Reading substitutions in a minibinder against a DUF3168 protein

The target is a bacterial DUF3168 domain-containing protein, and the sequence used here may cover just one domain of it.

Target sequence: MDIRAYIEEKTGLPTAEVAFPNEQKLPYVIILDNTGEDGDDYHAQLLSHELAVEFYAQRIDPRNEKKLEDIFKKQKWKVKKARTWIKSEGMFETIYETNFIEKR

The binder is a 78-residue minibinder with this starting sequence: MTEIEKEALKVARELMKKNPDHKEEVLEIFEEVLATPFPDSDTVKEGFRKRGLTLIHKHISRSLILYIQKALKRELAQ

Co-folded model of the target and the binder:
């Protein structure tokens, strides 16, 4: 599953893994996906995900937050949500954190 | 190495390069930031400002802070 592409498709928000190559106008999404592999040569490998989905917006944006949260519900990801005002950038940083296993 | 770990290493090296005489202080900033209840980019910026050190990065995501601290610690141990 290409999580970056899936989120971008379902929300319509510009979405990048780790960083955009150029400065990006608000609102946008960054994902940070820390993965690990488990399995052997004869069985399907399990891919663990430590996923952070970071939503950046100038104002609290319930419509786009709902689009993201609907993705998490559909995937059955149990997320922790935290929103922080970033004074130096004049923006909200809303972070969703989850862990899940992907069968490959 | 994951993409998040690669980015964290890149940032750690950039910070050490910009503060070549204060590399251990850069690590101390990230350790202090992680000890706060809600670490974020503004907390990092304040840590650099209070010590008069150079922070070239416009924004450091909250999720990346821990990985940067780990990368700094590893780099300084070499």
């Amino acid at each position: 599953m290409d999580i970056r592409a899936y989120i971008e498709e379902k929300t319509g928000l510009p979405t990048a893994e780790v960083a955009f190559p150029n400065e990006q106008k608000l609102p946008y999404v960054i994902i940070l996906d820390n993965t690990g592999e488990d399995g052997d040569d004869y069985h399907a490998q399990l891919l663990s995900h430590e996923l952070a989905v970071e939503f950046y917006a100038q104002r609290i944006d319930p419509r786009n937050e709902k689009k993201l949260e609907d993705i998490f519900k559909k995937q059955k990801w149990k997320v922790k949500k935290a929103r922080t005002w970033i004074k130096s950038e004049g923006m909200f940083e809303t972070i969703y954190e989850t862990n899940f296993i992907e069968k490959r | 190495m994951t993409e998040i770990e690669k980015e964290a290493l890149k940032v750690a090296r950039e910070l050490m390069k910009k503060n070549p005489d204060h590399k251990e202080e850069v690590l101390e900033i990230f350790e202090e930031v992680l000890a706060t209840p809600f670490p974020d980019s503004d907390t990092v910026k304040e840590g650099f400002r209070k010590r008069g050190l150079t922070l070239i990065h416009k924004h450091i995501s909250r999720s990346l802070i821990l990985y940067i601290q780990k990368a700094l610690k590893r780099e300084l141990a070499q």

The site lies mostly on the target's strands, where hydrophobic residues such as L32, I86, M91 and I95 mix with polar N34 and Y56 and acidic E50, E54 and E93. A helical stretch, K87 to E89, and loop residues such as V18 also take part.

All structures and binding outcomes here are computed, and none is measured in an experiment. Each variant makes one binder substitution in the running best and is compared with it.

1. Would S61P strengthen how the binder grips the target? Prediction: Yes, it strengthens binding. Binder S61, in the loop just before helix 4, hydrogen-bonds to target E54. Proline gives up that bond and only brushes target V18, I30, E54, Y56 and E93. Such light contacts hardly explain the gain, but proline restricts the backbone and may hold the loop in a shape suited to binding. S61P is carried forward.

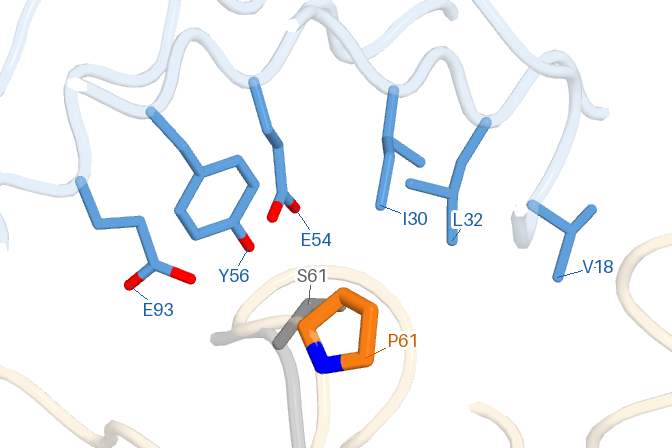
S61P with target V18, I30, L32, E54, Y56 and E93, showing the old side chain in gray, the new one in orange and target residues in blue. The close-ups each come from a single predicted structure, whose polar contacts are dashed; the discussion ignores those that don't recur across predictions.

2. Does H59Y raise binding? Prediction: It doesn't; it lowers it sharply. Binder H59, in the same loop, hydrogen-bonds to target Y56 and nestles against Y56, I86 and M91. With tyrosine there, the binder has no reliable modelled position on the target, so no new contacts can be read. The longer side chain may not fit where histidine does. The running best keeps H59.

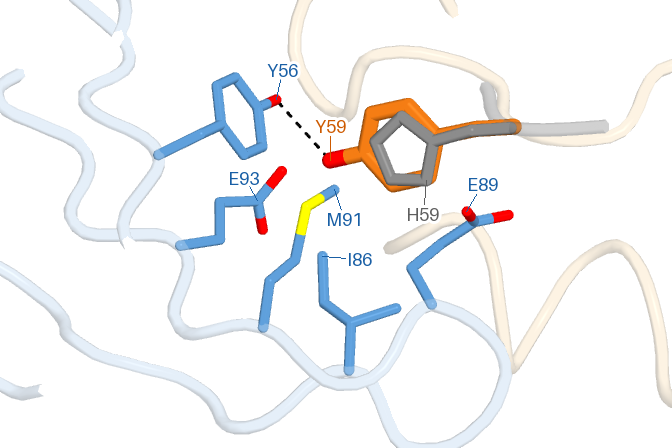
H59Y beside target Y56, I86, E89, M91 and E93.

3. Does H59F make this binder stickier to the target? Prediction: No, far less sticky. Phenylalanine offers a ring to target Y56, I86 and M91, but it cannot replace histidine's hydrogen bond to Y56, and no convincing complex emerges. Taken with the tyrosine result, this suggests that an aromatic ring alone is not enough at this loop position.

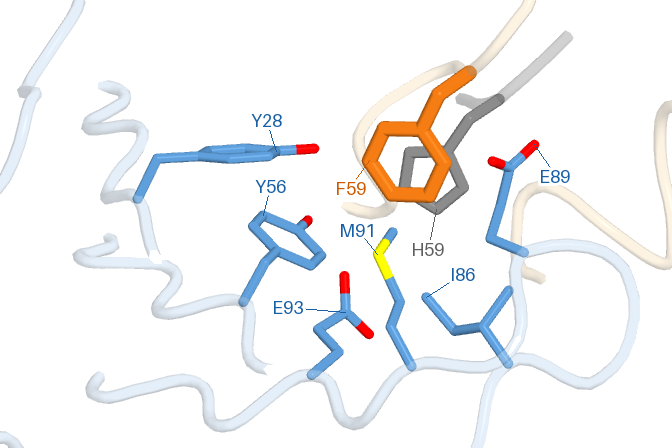
H59F among target Y28, Y56, I86, E89, M91 and E93.

4. Is the Y67N variant worth synthesizing if your goal is tighter binding? Prediction: No, it probably binds much worse. Binder Y67, on helix 4, rests against target N34 and hydrogen-bonds to it. The variant cannot be placed with any certainty. Asparagine can also form hydrogen bonds, but it probably lacks the reach and broad packing surface that tyrosine supplies, and Y67 stays.

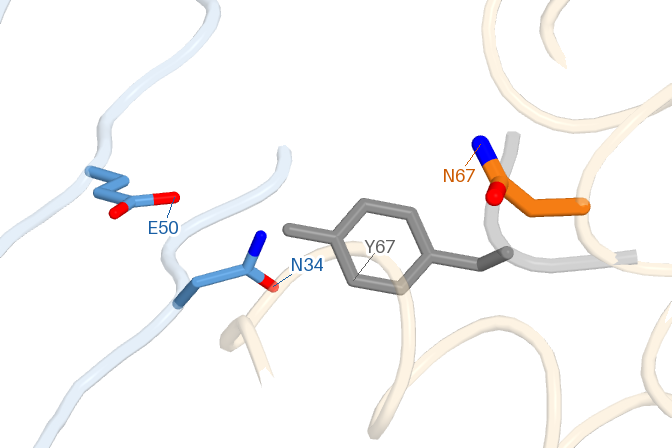
Y67N with target N34 and E50.

5. Would you expect H59S to destabilise the binder–target complex? Prediction: Yes, the complex is likely to be strongly destabilised. Serine keeps this loop position polar but removes the ring that lies against target Y56, I86 and M91, and the bound arrangement becomes uncertain. Its hydroxyl may also fall short of Y56. A smaller side chain seems to be no better a replacement than the larger ones.

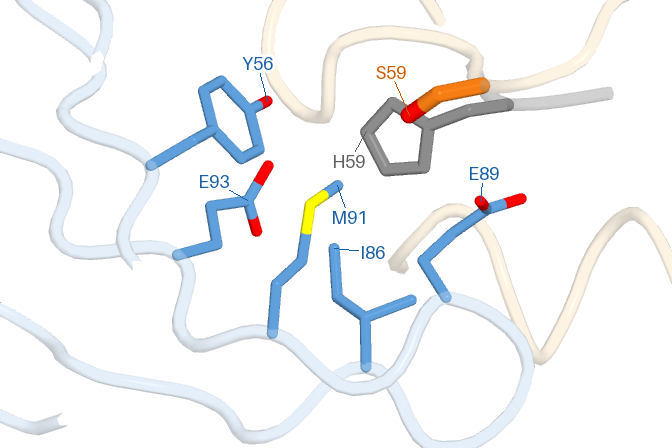
H59S near target Y56, I86, E89, M91 and E93.

6. Does binding survive I60Y intact? Prediction: No, it weakens greatly. Binder I60 is a loop residue that only grazes target E93, yet the tyrosine variant has no dependable binding mode. The contacts do not explain so large a loss. One possibility is that isoleucine supports the shape of the loop that presents its neighbour, H59.

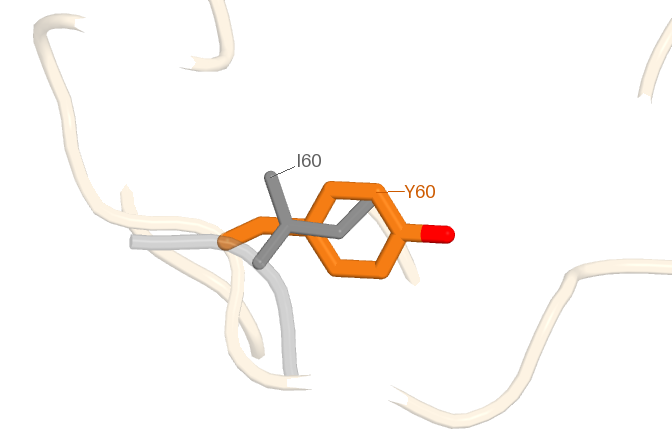
I60Y laid onto the earlier design's pose, with no target residue close enough to draw.

7. Would I60R strengthen the binder's grip? Prediction: No, it weakens the grip severely. Arginine might seem a natural partner for target E93, which isoleucine touches lightly, but no trustworthy complex appears in which to find a salt bridge. An opposite charge nearby helps only if the geometry allows, and a long, flexible side chain may unsettle this loop.

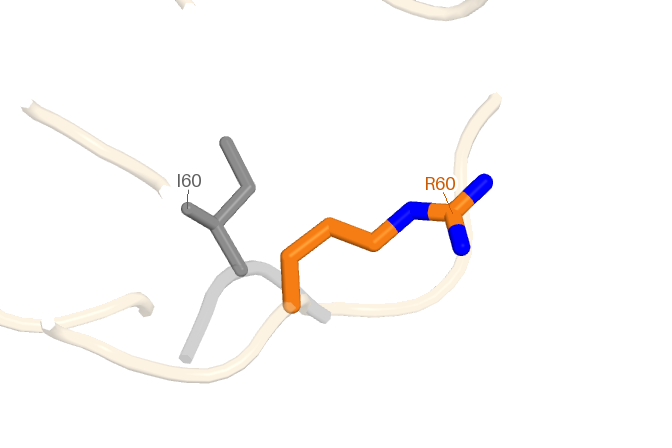
I60R, with no target residue near enough to be shown.

8. Does I60E raise binding? Prediction: It doesn't; binding falls steeply. The faint contact with target E93 gives way to an unresolved interface. Repulsion from E93 could contribute, but it cannot account for the tyrosine and arginine results. The simpler inference is that the loop depends on isoleucine's branched, hydrophobic shape. The running best keeps I60.

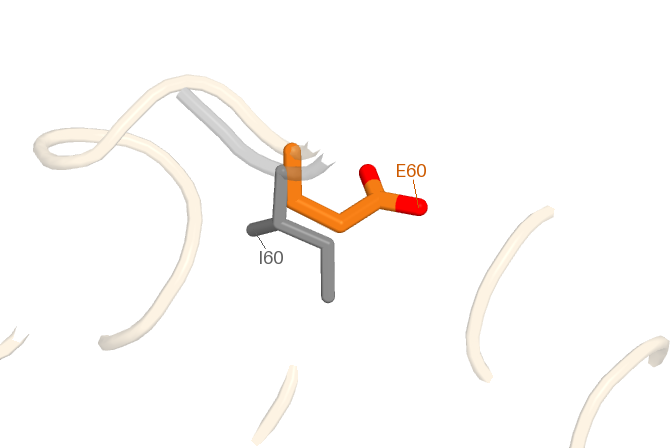
I60E, with no target residue within drawing distance.

9. Does L64M make this binder stickier? Prediction: No, much less sticky. Binder L64, on helix 4, sits against target L32, a hydrophobic strand residue. Methionine is also hydrophobic, yet it leaves the binder's placement in doubt. Being longer, unbranched and more flexible, it may fail to reproduce the fit of one leucine against another, and L64 stays.

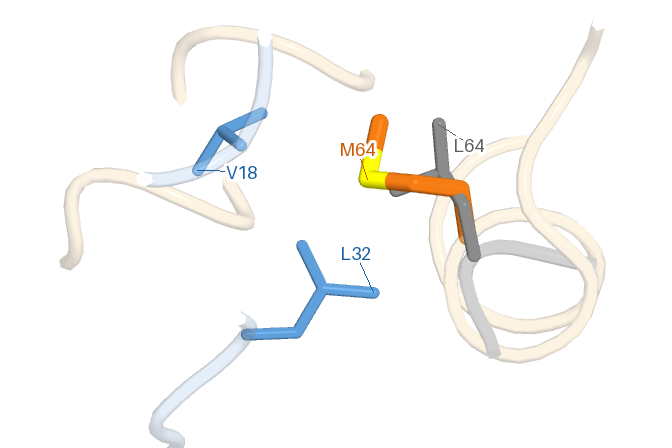
L64M with target V18 and L32.

10. Is K45Q worth synthesizing for tighter binding? Prediction: No, it probably binds far worse. Binder K45, on helix 3, forms a salt bridge with target E89, and it both touches and hydrogen-bonds to S88. The glutamine variant finds no well-defined place on the target. Glutamine can donate hydrogen bonds but has no charge, so the missing salt bridge is a plausible cause. K45 is retained.

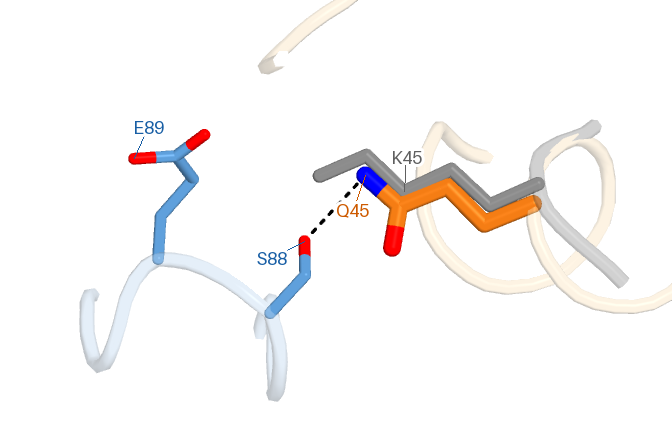
K45Q beside target S88 and E89.

11. Would you expect H59E to destabilise the complex? Prediction: Yes, and probably severely. Histidine's packing with target Y56, I86 and M91 and its bond to Y56 have no reliable counterpart in this variant. Glutamate brings negative charge to an already acidic site, but neutral replacements also fare badly. Histidine's combination of a compact ring and hydrogen-bonding nitrogens is the likelier requirement.

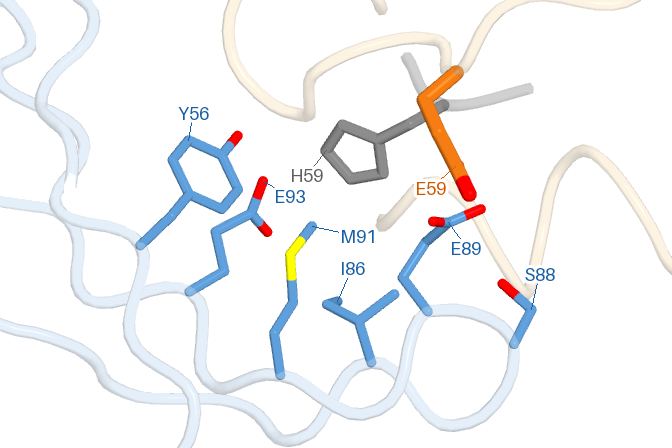
H59E laid onto the earlier design's pose, with target Y56, I86, S88, E89, M91 and E93.

12. Does binding survive I4M intact? Prediction: No, it weakens markedly. Binder I4, on helix 1, lies along target strand residues L32, D33 and N34. With methionine, the modelled complex is too uncertain to assign contacts. Isoleucine branches next to the backbone, and its compact shape may suit this surface better than a flexible chain does.

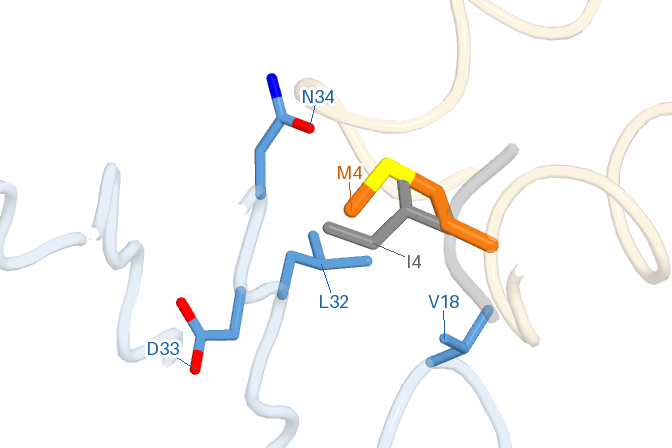
I4M with target V18, L32, D33 and N34.

13. Would I4Y strengthen the binder's hold on the target? Prediction: No, it loosens the hold greatly. Tyrosine puts a large ring where isoleucine meets target L32, D33 and N34, and no clear docking arrangement results. Together with methionine, it suggests that this helix 1 position has little room for a longer side chain. The running best keeps I4.

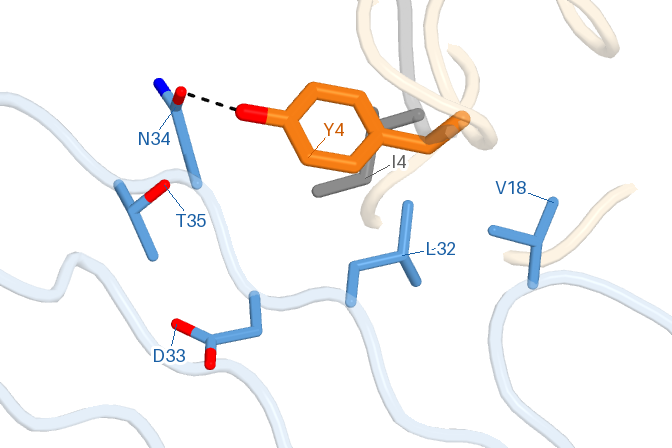
I4Y near target V18, L32, D33, N34 and T35.

14. Does L66K raise binding? Prediction: It does, by a large margin. Binder L66, on helix 4, makes no lasting contact with the target, whereas lysine forms a salt bridge with target E50. Next door, binder Y67 also gains packing against target L32. The benefit plausibly comes from giving an acidic strand residue a positive partner without sacrificing an existing contact at this position. L66K joins S61P in the running best.

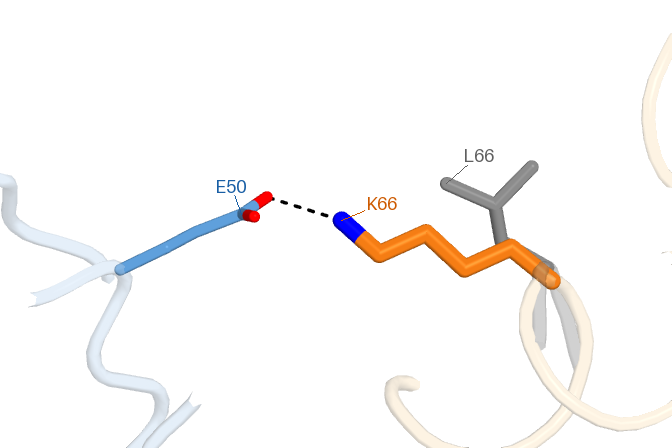
L66K with target E50.

15. Does I4V make this binder stickier? Prediction: No, about equally sticky. Valine keeps isoleucine's branching and still meets target L32, D33 and N34. Elsewhere, binder T2 gains packing and a hydrogen bond with target N34, and binder Y67 moves its hydrogen bond from N34 to target E50. Binder S63 and Y67 both lose contact with target L32. These shifts appear to cancel, and I4V is not carried forward.

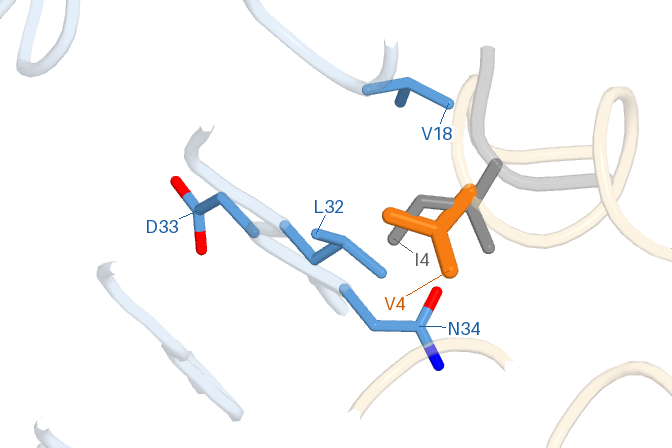
I4V beside target V18, L32, D33 and N34.

16. Is the D40S variant worth synthesizing if you want tighter binding? Prediction: Yes, likely worth it. Binder D40, in the loop before helix 3, leans on target I86, while serine only skims it. Reduced contact does not itself explain the gain. Removing a negative charge beside a hydrophobic residue, on a site rich in glutamates, may ease repulsion or the cost of shedding water. D40S enters the running best.

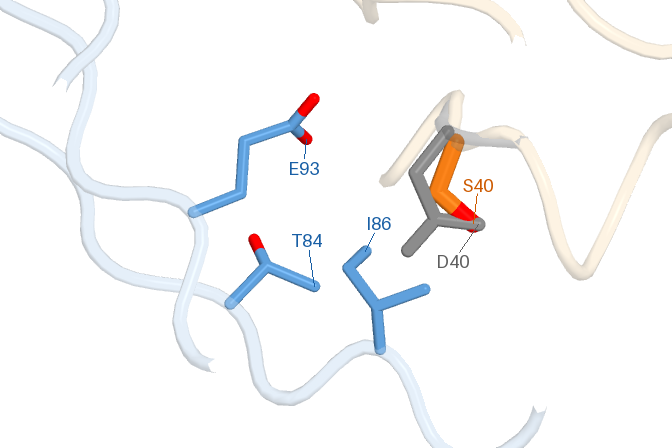
D40S with target T84, I86 and E93.

17. Would you expect S63D to destabilise the complex? Prediction: Yes, it is likely to be badly destabilised. Binder S63, on helix 4, tucks against target L32 and hydrogen-bonds to target E54 through both its backbone and its side chain. The aspartate variant yields no credible bound structure. Aspartate is larger, normally cannot donate a side-chain hydrogen bond and probably repels E54, so S63 stays.

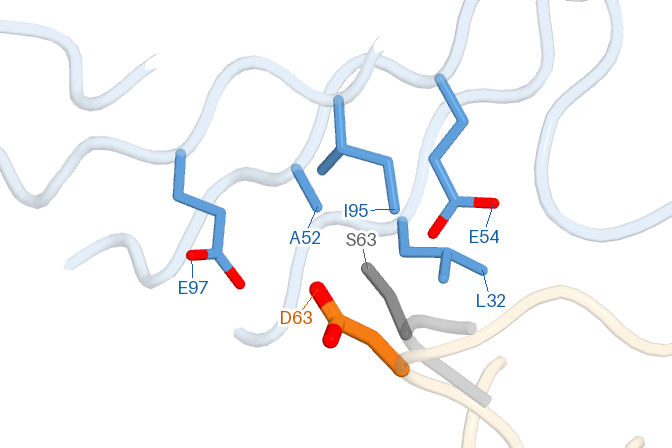
S63D among target L32, A52, E54, I95 and E97.

18. Does binding survive I4V intact now that the binder carries D40S? Prediction: Yes, intact and essentially unchanged. Valine again covers target L32, D33 and N34. Binder T2 gains a hydrogen bond to N34, binder Y67 switches its bond from N34 to target E50, and binder S63 and Y67 lose their packing with L32. Valine looks tolerated in both backgrounds, but the running best keeps isoleucine.

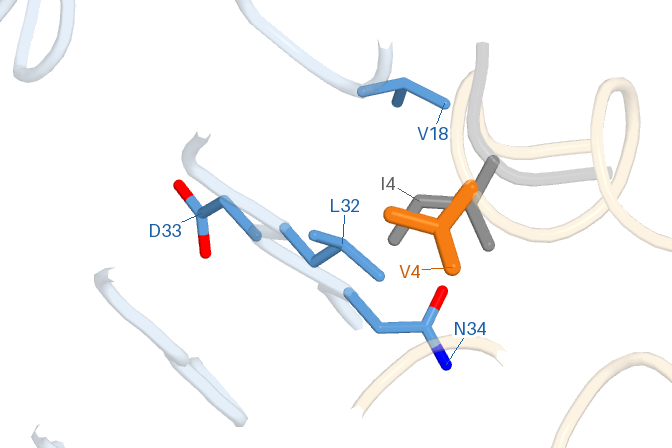
I4V with target V18, L32, D33 and N34.

19. Would L64V strengthen how the binder grips the target? Prediction: No, it weakens the grip drastically. Leucine reaches from helix 4 to target L32, and with valine the binder has no secure modelled placement. Valine may be too short, and it is less favourable in a helix. Since the longer methionine also fares poorly, leucine's particular shape seems to matter more than hydrophobicity alone. L64 is kept.

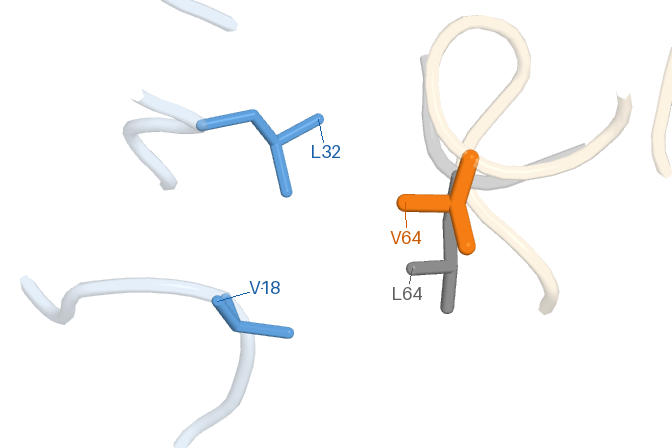
L64V beside target V18 and L32.

The overall best design carries D40S, S61P and L66K. It is predicted to bind far better than the starting design, and its interface is modelled with confidence.

Final sequence: MTEIEKEALKVARELMKKNPDHKEEVLEIFEEVLATPFPSSDTVKEGFRKRGLTLIHKHIPRSLIKYIQKALKRELAQ

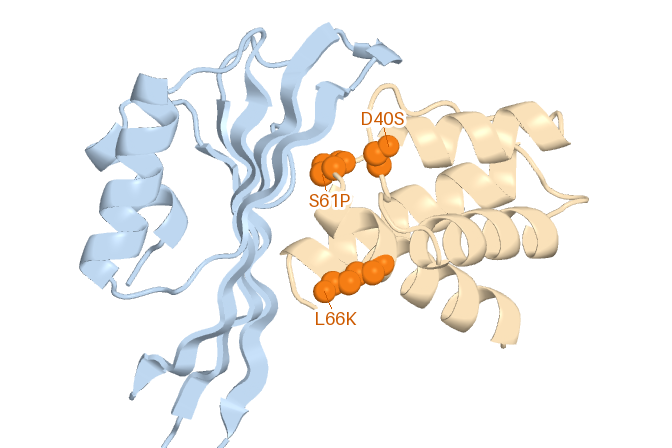
The whole final complex, with the target in pale blue, the binder in pale orange and the side chains that differ from the start as orange spheres.

The predictions favor a binder that answers this target's glutamates with positive charges and hydrogen-bond donors. Binder K66 pairs with target E50, and binder K45 and K58 pair with target E89. The small binder S63 bonds to target E54, and the backbone of binder R62 bonds to E54 and E93. Neutral serine is preferred to aspartate at binder position 40. An acidic residue can still have a place, as binder D42 bonds to the backbone of target K87 and S88, although no variant tests D42, K58 or R62.

The predictions also favor closely matched shapes. Around target L32 and N34, the binder does best with isoleucine or valine at position 4, leucine at 64 and tyrosine at 67. Against target Y56, I86 and M91, it does best with histidine at 59, followed in the loop by isoleucine at 60 and proline at 61. The changes to avoid, on these predictions, are longer side chains at binder position 4, an acid at 63, loss of the charge at 45, and replacement of H59, I60, L64 or Y67, where even a swap as mild as L64M can be costly.